# Mutating a minibinder against precorrin-6B methylase 2-like protein

The target is a precorrin-6B methylase 2-like protein from Metallosphaera.

Target sequence: MFPLLDDELFKSNIPGPTKQEIRAISISKMRIFPGCKILEIGTGTGAMTSDLERMGCYVVSLEFNDYISLSPGKKIAIGSDFIQALSPNFWVRSAIFDSVFIGGTVNISGSIKLAHNVLKNKGSIVINSFTLDGMSKIVRALTRWFNRFEVIEVQISKAEVLGHHKALVARNPIFIFYASKA

Starting binder: SPLRRLLRFLRRSGVRVFTRSSRGDPDDSLVGRALRAIAPIAARRGSPGPITFDAFFMALDIAMDAKQRGTDPDEALSESEAELERAARRS

The predicted pose of the binder on its target:
Amino acid sequence: MFPLLDDELFKSNIPGPTKQEIRAISISKMRIFPGCKILEIGTGTGAMTSDLERMGCYVVSLEFNDYISLSPGKKIAIGSDFIQALSPNFWVRSAIFDSVFIGGTVNISGSIKLAHNVLKNKGSIVINSFTLDGMSKIVRALTRWFNRFEVIEVQISKAEVLGHHKALVARNPIFIFYASKA
Amino acid sequence: SPLRRLLRFLRRSGVRVFTRSSRGDPDDSLVGRALRAIAPIAARRGSPGPITFDAFFMALDIAMDAKQRGTDPDEALSESEAELERAARRS
């Protein structure tokens, strides 16, 4: 298994990247395997896309925002495909993905419904969230479309150099929701 | 071309596919190969149709399976033309 890529490779004016520690936990909940077919909703900088590809997954990554054309991940995850689209614009009934990762916030309820439709039986969904209103929508949609789900809160403090000293700097907490399609 | 017409329809529908090549070479990506496989089917039906992707995702699944097995994705897609046409009809 390849180590995850450093956050510095995805530094840009685009929001993110999803930090490496959060990416590691999210990927663990996705229960990926070599050859795993992944739908990612919310490409962002492409950090998750790149790590998943390096682990042997094939990734199709969706992003609504125009900045996807400038995503650093497009130069790194060269075996993955990137599509600019809002996920609710798809009417898809084909269950072809082993796992769906949702890192985007636009129309989260529609994205979860799409994930349910495109996931194979026993396929996993993993959702990162940090807003209270986003989490409320996620709970409602997961309750409706998935048999059960889990949620964890992840708080990371990282030592940063401040002159000649190091100090712990707390990051915002991230909530990770995960479930399996029945 | 059928492919160019399909890509234009997708763009008008708010969907833009990015390839790894600046020239948009579909042979370099599985999404590109899937789009190339379904484009003639969509053209024969008079238009690419509404913004649904059942045929596209089925084609993508076929291509991904071939790559995972180490076989030619384009051959697998060609062998599945009837199935792809049925999926496009349901879209």
């Amino acid at each position: 298994m390849f180590p995850l890529l450093d956050d510095e490779l995805f530094k840009s004016n685009i929001p993110g990247p999803t930090k490496q520690e959060i990416r590691a936990i999210s990927i663990s909940k996705m229960r990926i395997f070599p050859g795993c077919k992944i739908l990612e909703i919310g490409t962002g900088t492409g950090a998750m896309t790149s790590d998943l590809e390096r682990m042997g997954c094939y990734v199709v990554s969706l992003e609504f925002n125009d900045y996807i054309s400038l995503s650093p991940g497009k130069k790194i995850a060269i075996g993955s495909d990137f599509i600019q689209a809002l996920s609710p614009n798809f009417w898809v009934r084909s269950a072809i993905f082993d796992s769906v990762f949702i890192g985007g916030t636009v129309n989260i309820s529609g994205s979860i419904k799409l994930a349910h439709n495109v996931l194979k039986n026993k396929g996993s969904i993993v959702i990162n969230s940090f807003t209270l209103d986003g989490m409320s929508k996620i709970v409602r949609a997961l309750t409706r479309w998935f048999n059960r789900f889990e949620v964890i809160e992840v708080q990371i403090s990282k030592a940063e150099v401040l002159g000649h000293h190091k100090a712990l700097v707390a990051r915002n907490p991230i909530f990770i929701f995960y479930a399996s399609k029945a | 071309s059928p492919l160019r017409r399909l890509l234009r329809f997708l763009r008008r529908s708010g969907v833009r596919v990015f390839t790894r090549s600046s020239r948009g070479d579909p042979d370099d990506s599985l999404v590109g190969r899937a789009l190339r496989a379904i484009a003639p089917i969509a053209a024969r039906r008079g238009s690419p149709g509404p913004i649904t992707f059942d045929a596209f995702f089925m084609a993508l699944d076929i291509a991904m399976d071939a790559k995972q097995r180490g076989t030619d994705p384009d051959e697998a897609l060609s062998e599945s033309e009837a199935e792809l046409e049925r999926a496009a009809r349901r879209s």

All structures and binding effects here are computed, and only experiments could confirm them.

## Step 1: V31R/T52W

In the starting binder, our first incumbent, V31 on helix 2 rests against target D81, while T52 on helix 3 has no steady target contact. Predicted binding of V31R/T52W shows a large loss relative to the incumbent.

The variant cannot be placed reliably on the target. Arginine near an aspartate looks attractive, but either new side chain may be too bulky.

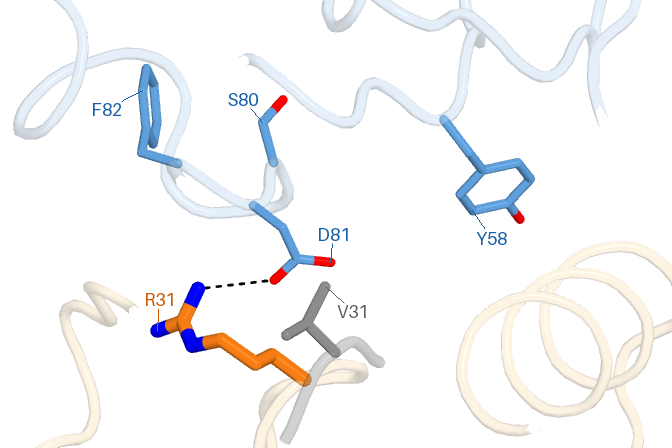
V31R near target Y58 and D81, with the old side chain gray, the new one orange and target residues blue. The close-ups each come from a single predicted structure, whose polar contacts are dashed; the text goes by what most predictions agree on, which may be fewer bonds.

## Step 2: V31F/D54E

Binder V31 touches target D81, and D54 on helix 3 hydrogen-bonds to the backbone of target R93. On this prediction, V31F/D54E would make binding weaker.

F31 reaches target I83 and forms a backbone hydrogen bond to D81, whereas E54 only grazes target V92, R93 and S94. The longer acid's lost bond or the ring's bulk may outweigh the added contacts.

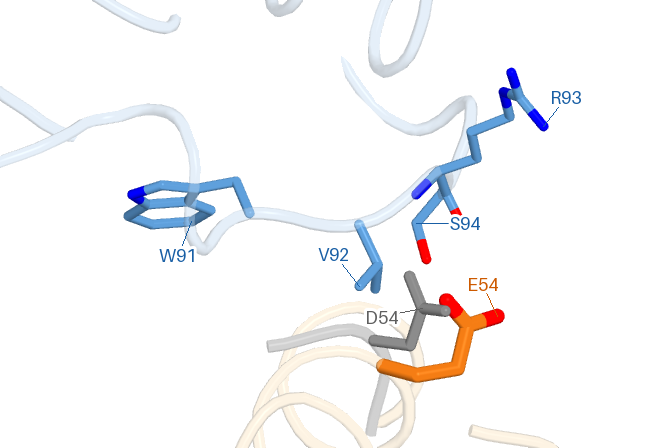
D54E beside target V92, R93 and S94.

## Step 3: R16H/L30K

R16 on the binder's strand pairs backbones with target Q84 and makes a further hydrogen bond to it. L30 on helix 2 leans on target Y58. Our model suggests that R16H/L30K hinders recognition of the target.

No dependable complex emerges. Histidine may lack arginine's reach, or charged lysine may be a poor substitute for a nonpolar contact.

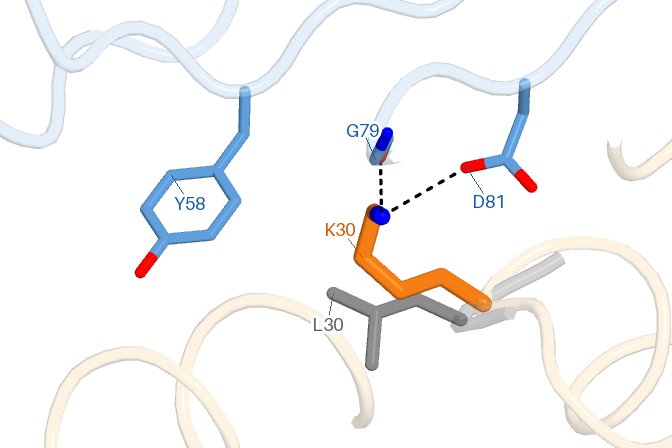
L30K near target Y58, G79 and D81.

## Step 4: S29T/L30P

Binder S29, in the loop before helix 2, hydrogen-bonds to target D81, and L30 touches target Y58. S29T/L30P is predicted to leave the design a far stronger binder, and it becomes the incumbent.

T29 keeps the bond and adds packing against target G79 and D81, while P30 still meets Y58. Binder K67 now reaches Y58 too, though D54 loses its bond to target R93. Threonine's extra methyl may improve the fit, and proline may steady the start of the helix, but their contributions cannot be separated.

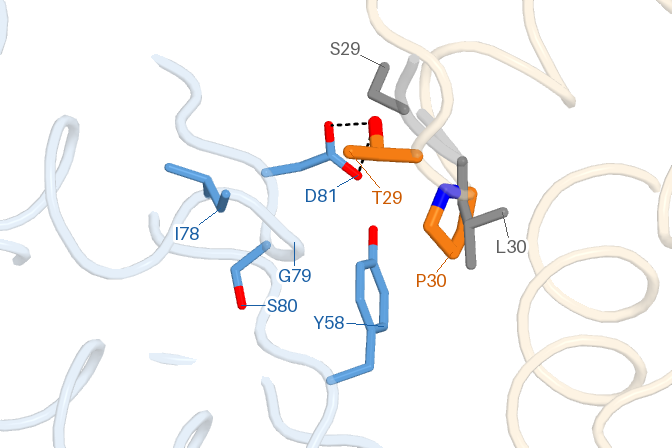
S29T/L30P beside target Y58, G79 and D81.

## Step 5: F56I/M64F

On binder helix 3, F56 has no lasting target contact, while M64 lies against target K37, Y58 and I96. Introducing F56I/M64F lowers the predicted affinity.

F64 trades target I96 for G35, and binder K67 and Q68 lose their packing against target Y58 and G35, respectively. A rigid ring may fit less well than flexible methionine, although I56, still without a target contact, could disturb the binder's fold.

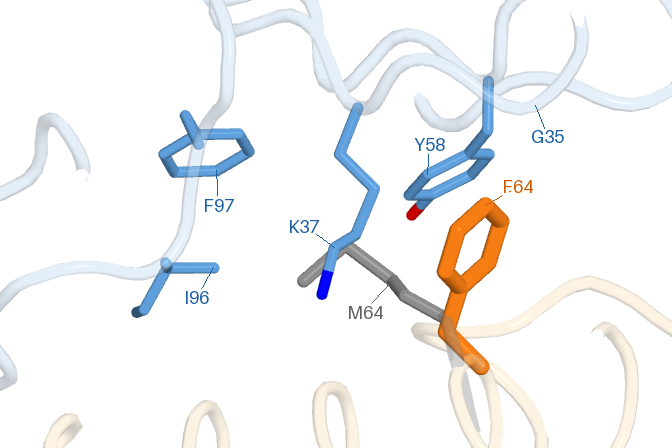
M64F among target G35, K37, Y58 and I96.

## Step 6: R16P/L60I

Binder R16 pairs backbones with target Q84, and L60 on helix 3 touches target W91. Benchmarked against the incumbent, R16P/L60I ranks far lower for predicted binding.

Its placement is uncertain. Proline lacks the amide hydrogen used in strand pairing, a plausible cause, though beta-branched isoleucine may also suit the helix less well.

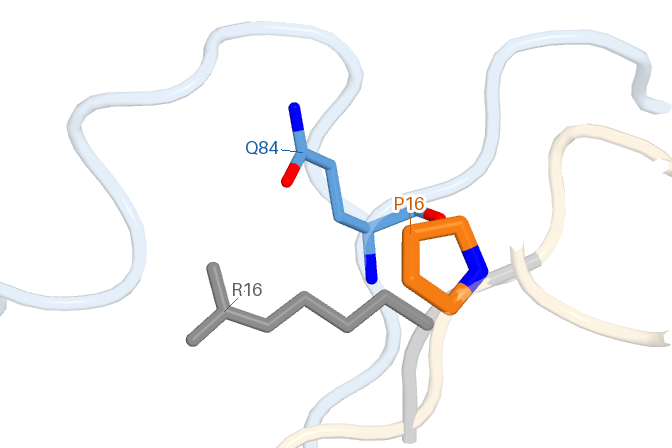
R16P opposite target Q84.

## Step 7: R20W/D54L

Binder loop residue R20 touches target I78 and hydrogen-bonds to its backbone, while D54 only brushes target V92 and R93. When binding is computed for R20W/D54L, the result is a large loss.

The model settles on no clear arrangement. Both mutations replace charges with hydrophobic groups, and tryptophan probably cannot reproduce arginine's bonding to the target backbone.

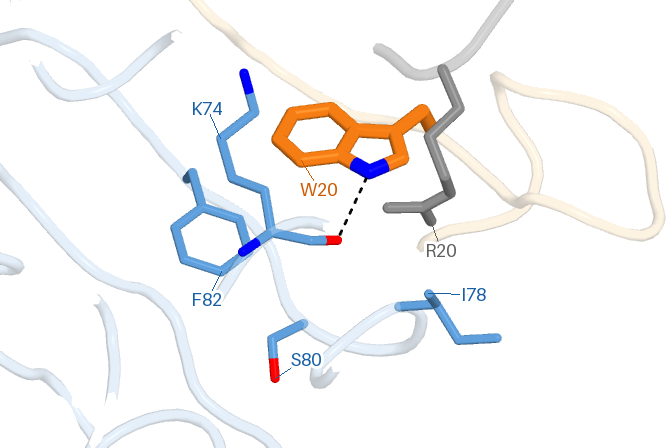
R20W near target K74, I78 and F82.

## Step 8: V15L/V17I

On the binder's strand, V15 touches target F90, and V17 skims target F82 and I83. On this prediction, V15L/V17I would make binding stronger, so both mutations join the incumbent.

L15 reaches target I83 and A85 as well as F90, while I17 remains marginal. Binder G14 pairs backbones with target L86, and R20 bonds to the backbone of target K74 and A77, although binder D61 loses its salt bridge to target K37. Leucine plausibly fills the hydrophobic patch better, but neither mutation is tested alone.

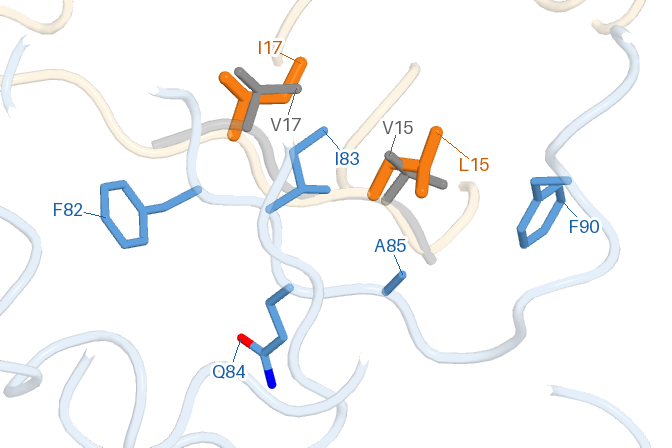
V15L/V17I beside target F82, I83, A85 and F90.

## Step 9: T19S/M64F

Binder loop residue T19 has no steady target partner, and M64 now sits against target Y58 and F97. Our model suggests that T19S/M64F greatly hinders recognition.

There is no trustworthy complex to inspect. The ring may crowd the aromatic patch, but serine could contribute too.

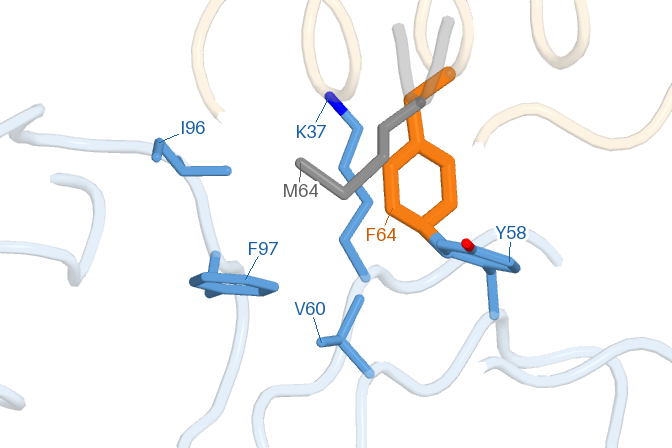
M64F near target Y58, V60 and F97.

## Step 10: S13A/M64F

S13 on binder helix 1 lightly brushes target F90, and M64 contacts target Y58 and F97. S13A/M64F is expected to leave the design a much weaker binder.

The bound geometry is unresolved. Removing a peripheral hydroxyl is the smaller change, so suspicion falls on phenylalanine.

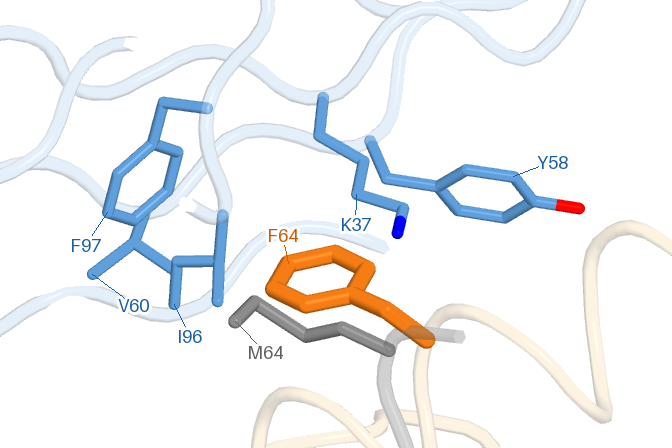
M64F with target K37, Y58 and F97.

## Step 11: D25G/M64F

D25 lies in a binder loop without a steady target contact, while M64 meets target Y58 and F97. Introducing D25G/M64F sharply lowers the computed affinity.

F64 touches target K37 and Y58 but misses F97. Binder R20 loses its bonds to the target backbone, and Q68 its bond to target K37. The ring may shift the binder, or glycine may loosen the loop.

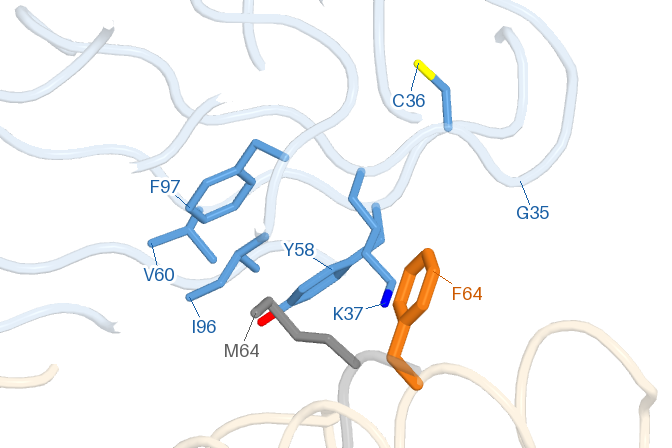
M64F among target K37, Y58, I96 and F97.

## Step 12: D28R/M64F

Binder loop residue D28 has no regular target partner, and M64 rests on target Y58 and F97. Against the incumbent, D28R/M64F ranks far lower for modelled binding.

R28 finds no partner either, F64 again swaps target F97 for K37, and binder L60 and K67 let go of target W91 and Y58. The repeated swap suggests that the ring seats helix 3 poorly.

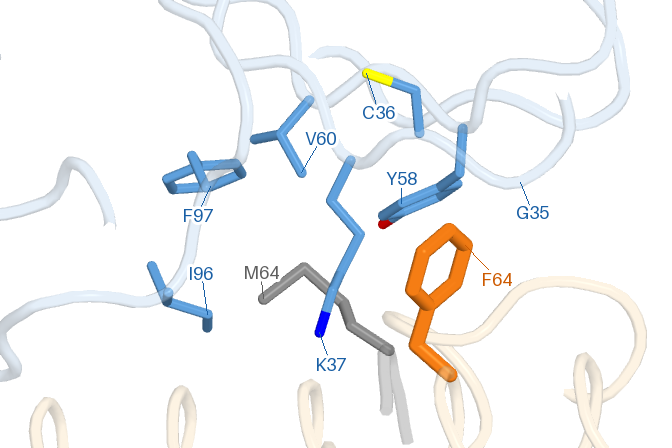
M64F beside target K37, Y58 and F97.

## Step 13: P2D/V31L

P2 on binder helix 1 makes no steady target contact, while V31 touches target D81 and bonds to it through its own backbone. Predicted binding of P2D/V31L is about level with the incumbent, which stays.

L31 keeps those contacts, reaches target I83 and adds a backbone bond to target Y58, while binder R20 loses its bond to target A77. A modestly larger aliphatic group seems tolerated, but extra contacts need not bring a gain.

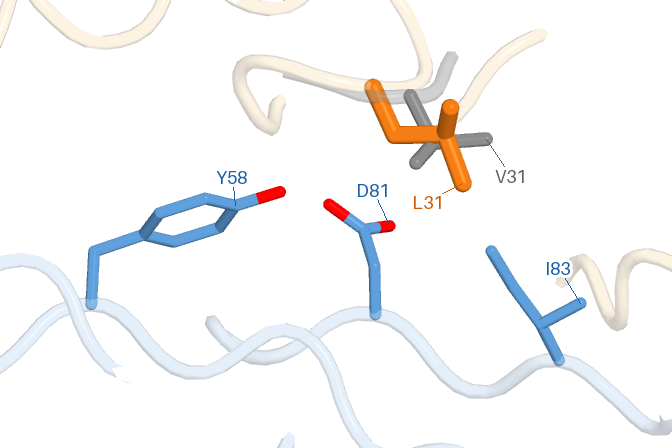
V31L near target Y58, D81 and I83.

## Step 14: T19S/R33K

Neither binder T19, just past the strand, nor R33, on helix 2, steadily touches the target. On this prediction, T19S/R33K would weaken binding.

The replacements also lack target contacts, so direct interactions do not explain the result. Binder R20 and Q68 lose hydrogen bonds to the target, hinting at an indirect effect.

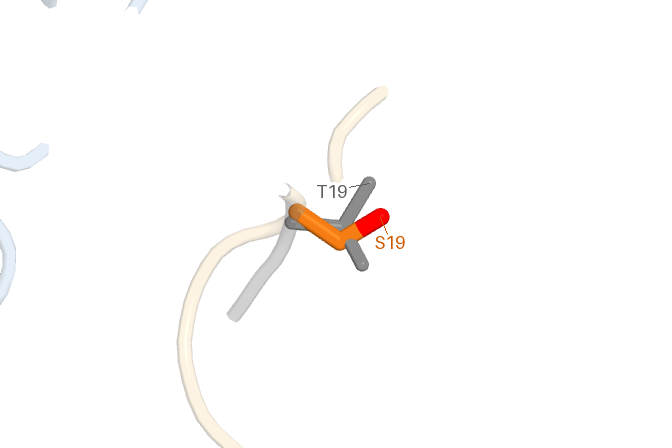
T19S, with no target residue close enough to be drawn.

## Step 15: R36L/M64F

R36 on binder helix 2 has no persistent target contact, and M64 adjoins target Y58 and F97. Our model suggests that R36L/M64F severely hinders recognition.

No reliable placement results. Every variant carrying M64F has fared worse, which implicates the ring without isolating it.

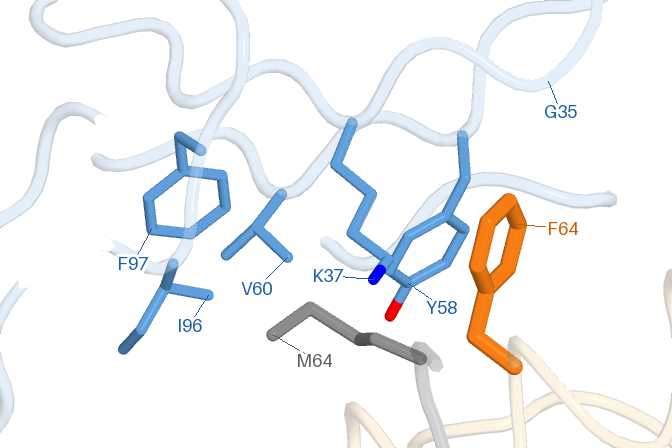
M64F near target G35, Y58 and F97.

## Step 16: F18Y/P30L

F18 on the binder's strand nestles among target I68, S69, K74, F82 and Q84, pairing backbones with F82. Binder P30 touches target Y58. F18Y/P30L is predicted to leave the design a far weaker binder.

Y18 gains a hydrogen bond to target Q84 but loses K74, and L30 only grazes target Y58 and D81. Helix 3 gains contacts with target K37 and I96 but gives up W91. Undoing the proline may loosen helix 2, or the hydroxyl may sit awkwardly in a partly nonpolar pocket.

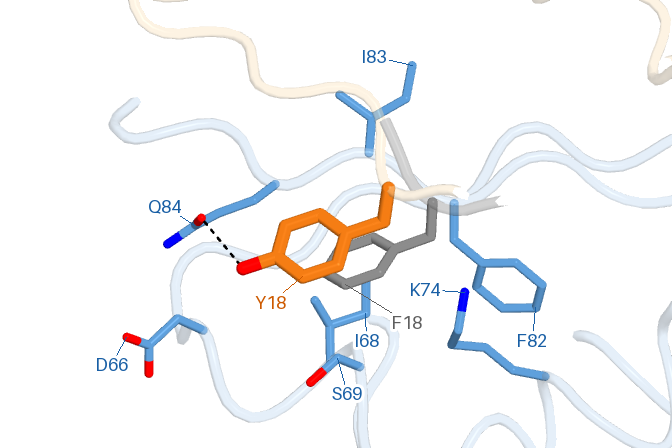
F18Y among target I68, K74, F82 and Q84.

## Step 17: M64E/Q68W

On binder helix 3, M64 touches target Y58 and F97, while Q68 hydrogen-bonds to target K37, D98 and the backbone of G35. Introducing M64E/Q68W greatly lowers the predicted affinity.

The complex is too uncertain to read. Glutamate would put a charge against aromatic rings, and tryptophan probably cannot sustain glutamine's hydrogen bonds.

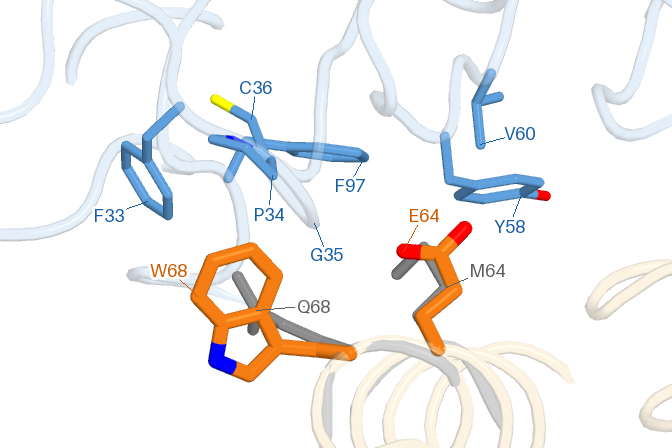
M64E/Q68W laid onto the earlier design's pose, near target G35, Y58 and F97.

## Step 18: R16Y/L60K

Binder R16 pairs backbones with target Q84, and L60 leans on target W91. Compared with the incumbent, R16Y/L60K ranks far lower for predicted binding.

No convincing bound structure appears. Tyrosine can still pair through its backbone, so a charge at nonpolar position 60 is a reasonable suspect, though position 16 may also matter.

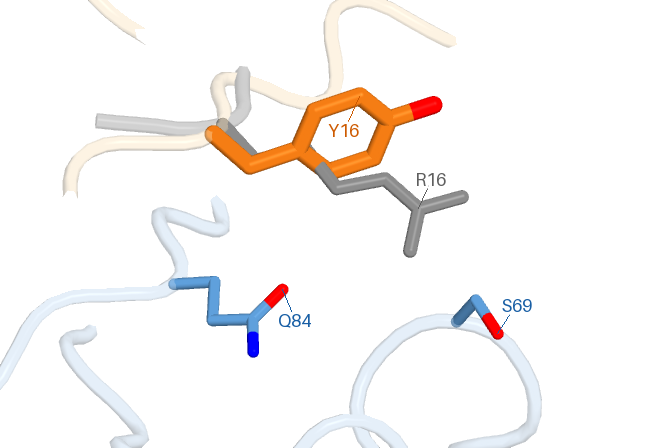
R16Y near target S69 and Q84.

## What this target wants from a binder

The best design carries V15L/V17I/S29T/L30P and is predicted to bind far better than the start.

Final binder: SPLRRLLRFLRRSGLRIFTRSSRGDPDDTPVGRALRAIAPIAARRGSPGPITFDAFFMALDIAMDAKQRGTDPDEALSESEAELERAARRS

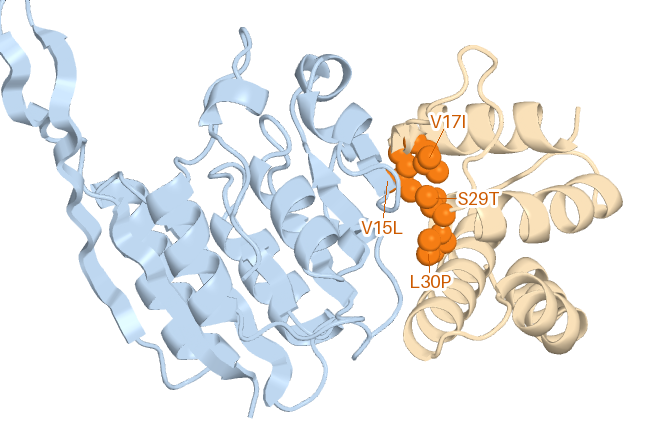
The final complex, with the target pale blue, the binder pale orange and side chains that differ from the start as orange spheres.

The predictions favor backbone pairing from binder G14, R16 and F18 to target L86, Q84 and F82. Around this pairing, they favor leucine at binder position 15 against target I83, A85 and F90, phenylalanine at 18, and arginine at 20 to bond with the target backbone. Binder T29 and P30 together suit target D81 and Y58, followed by valine or leucine at 31.

On helix 3, the favored design sets hydrophobic F53, F57 and L60 against the target's F90 and W91 region, and flexible M64 against target Y58 and F97. Polar residues complete the face: binder D61 and D65 form salt bridges with target R93 and K37, and Q68 bonds to target G35, K37 and D98.

Because the mutations come in pairs, individual warnings remain inferences. The predictions argue most consistently against phenylalanine at binder position 64. They also discourage proline in the strand, charges at 30, 31, 60 or 64, and tryptophan in place of the hydrogen-bonding side chains at 20 and 68.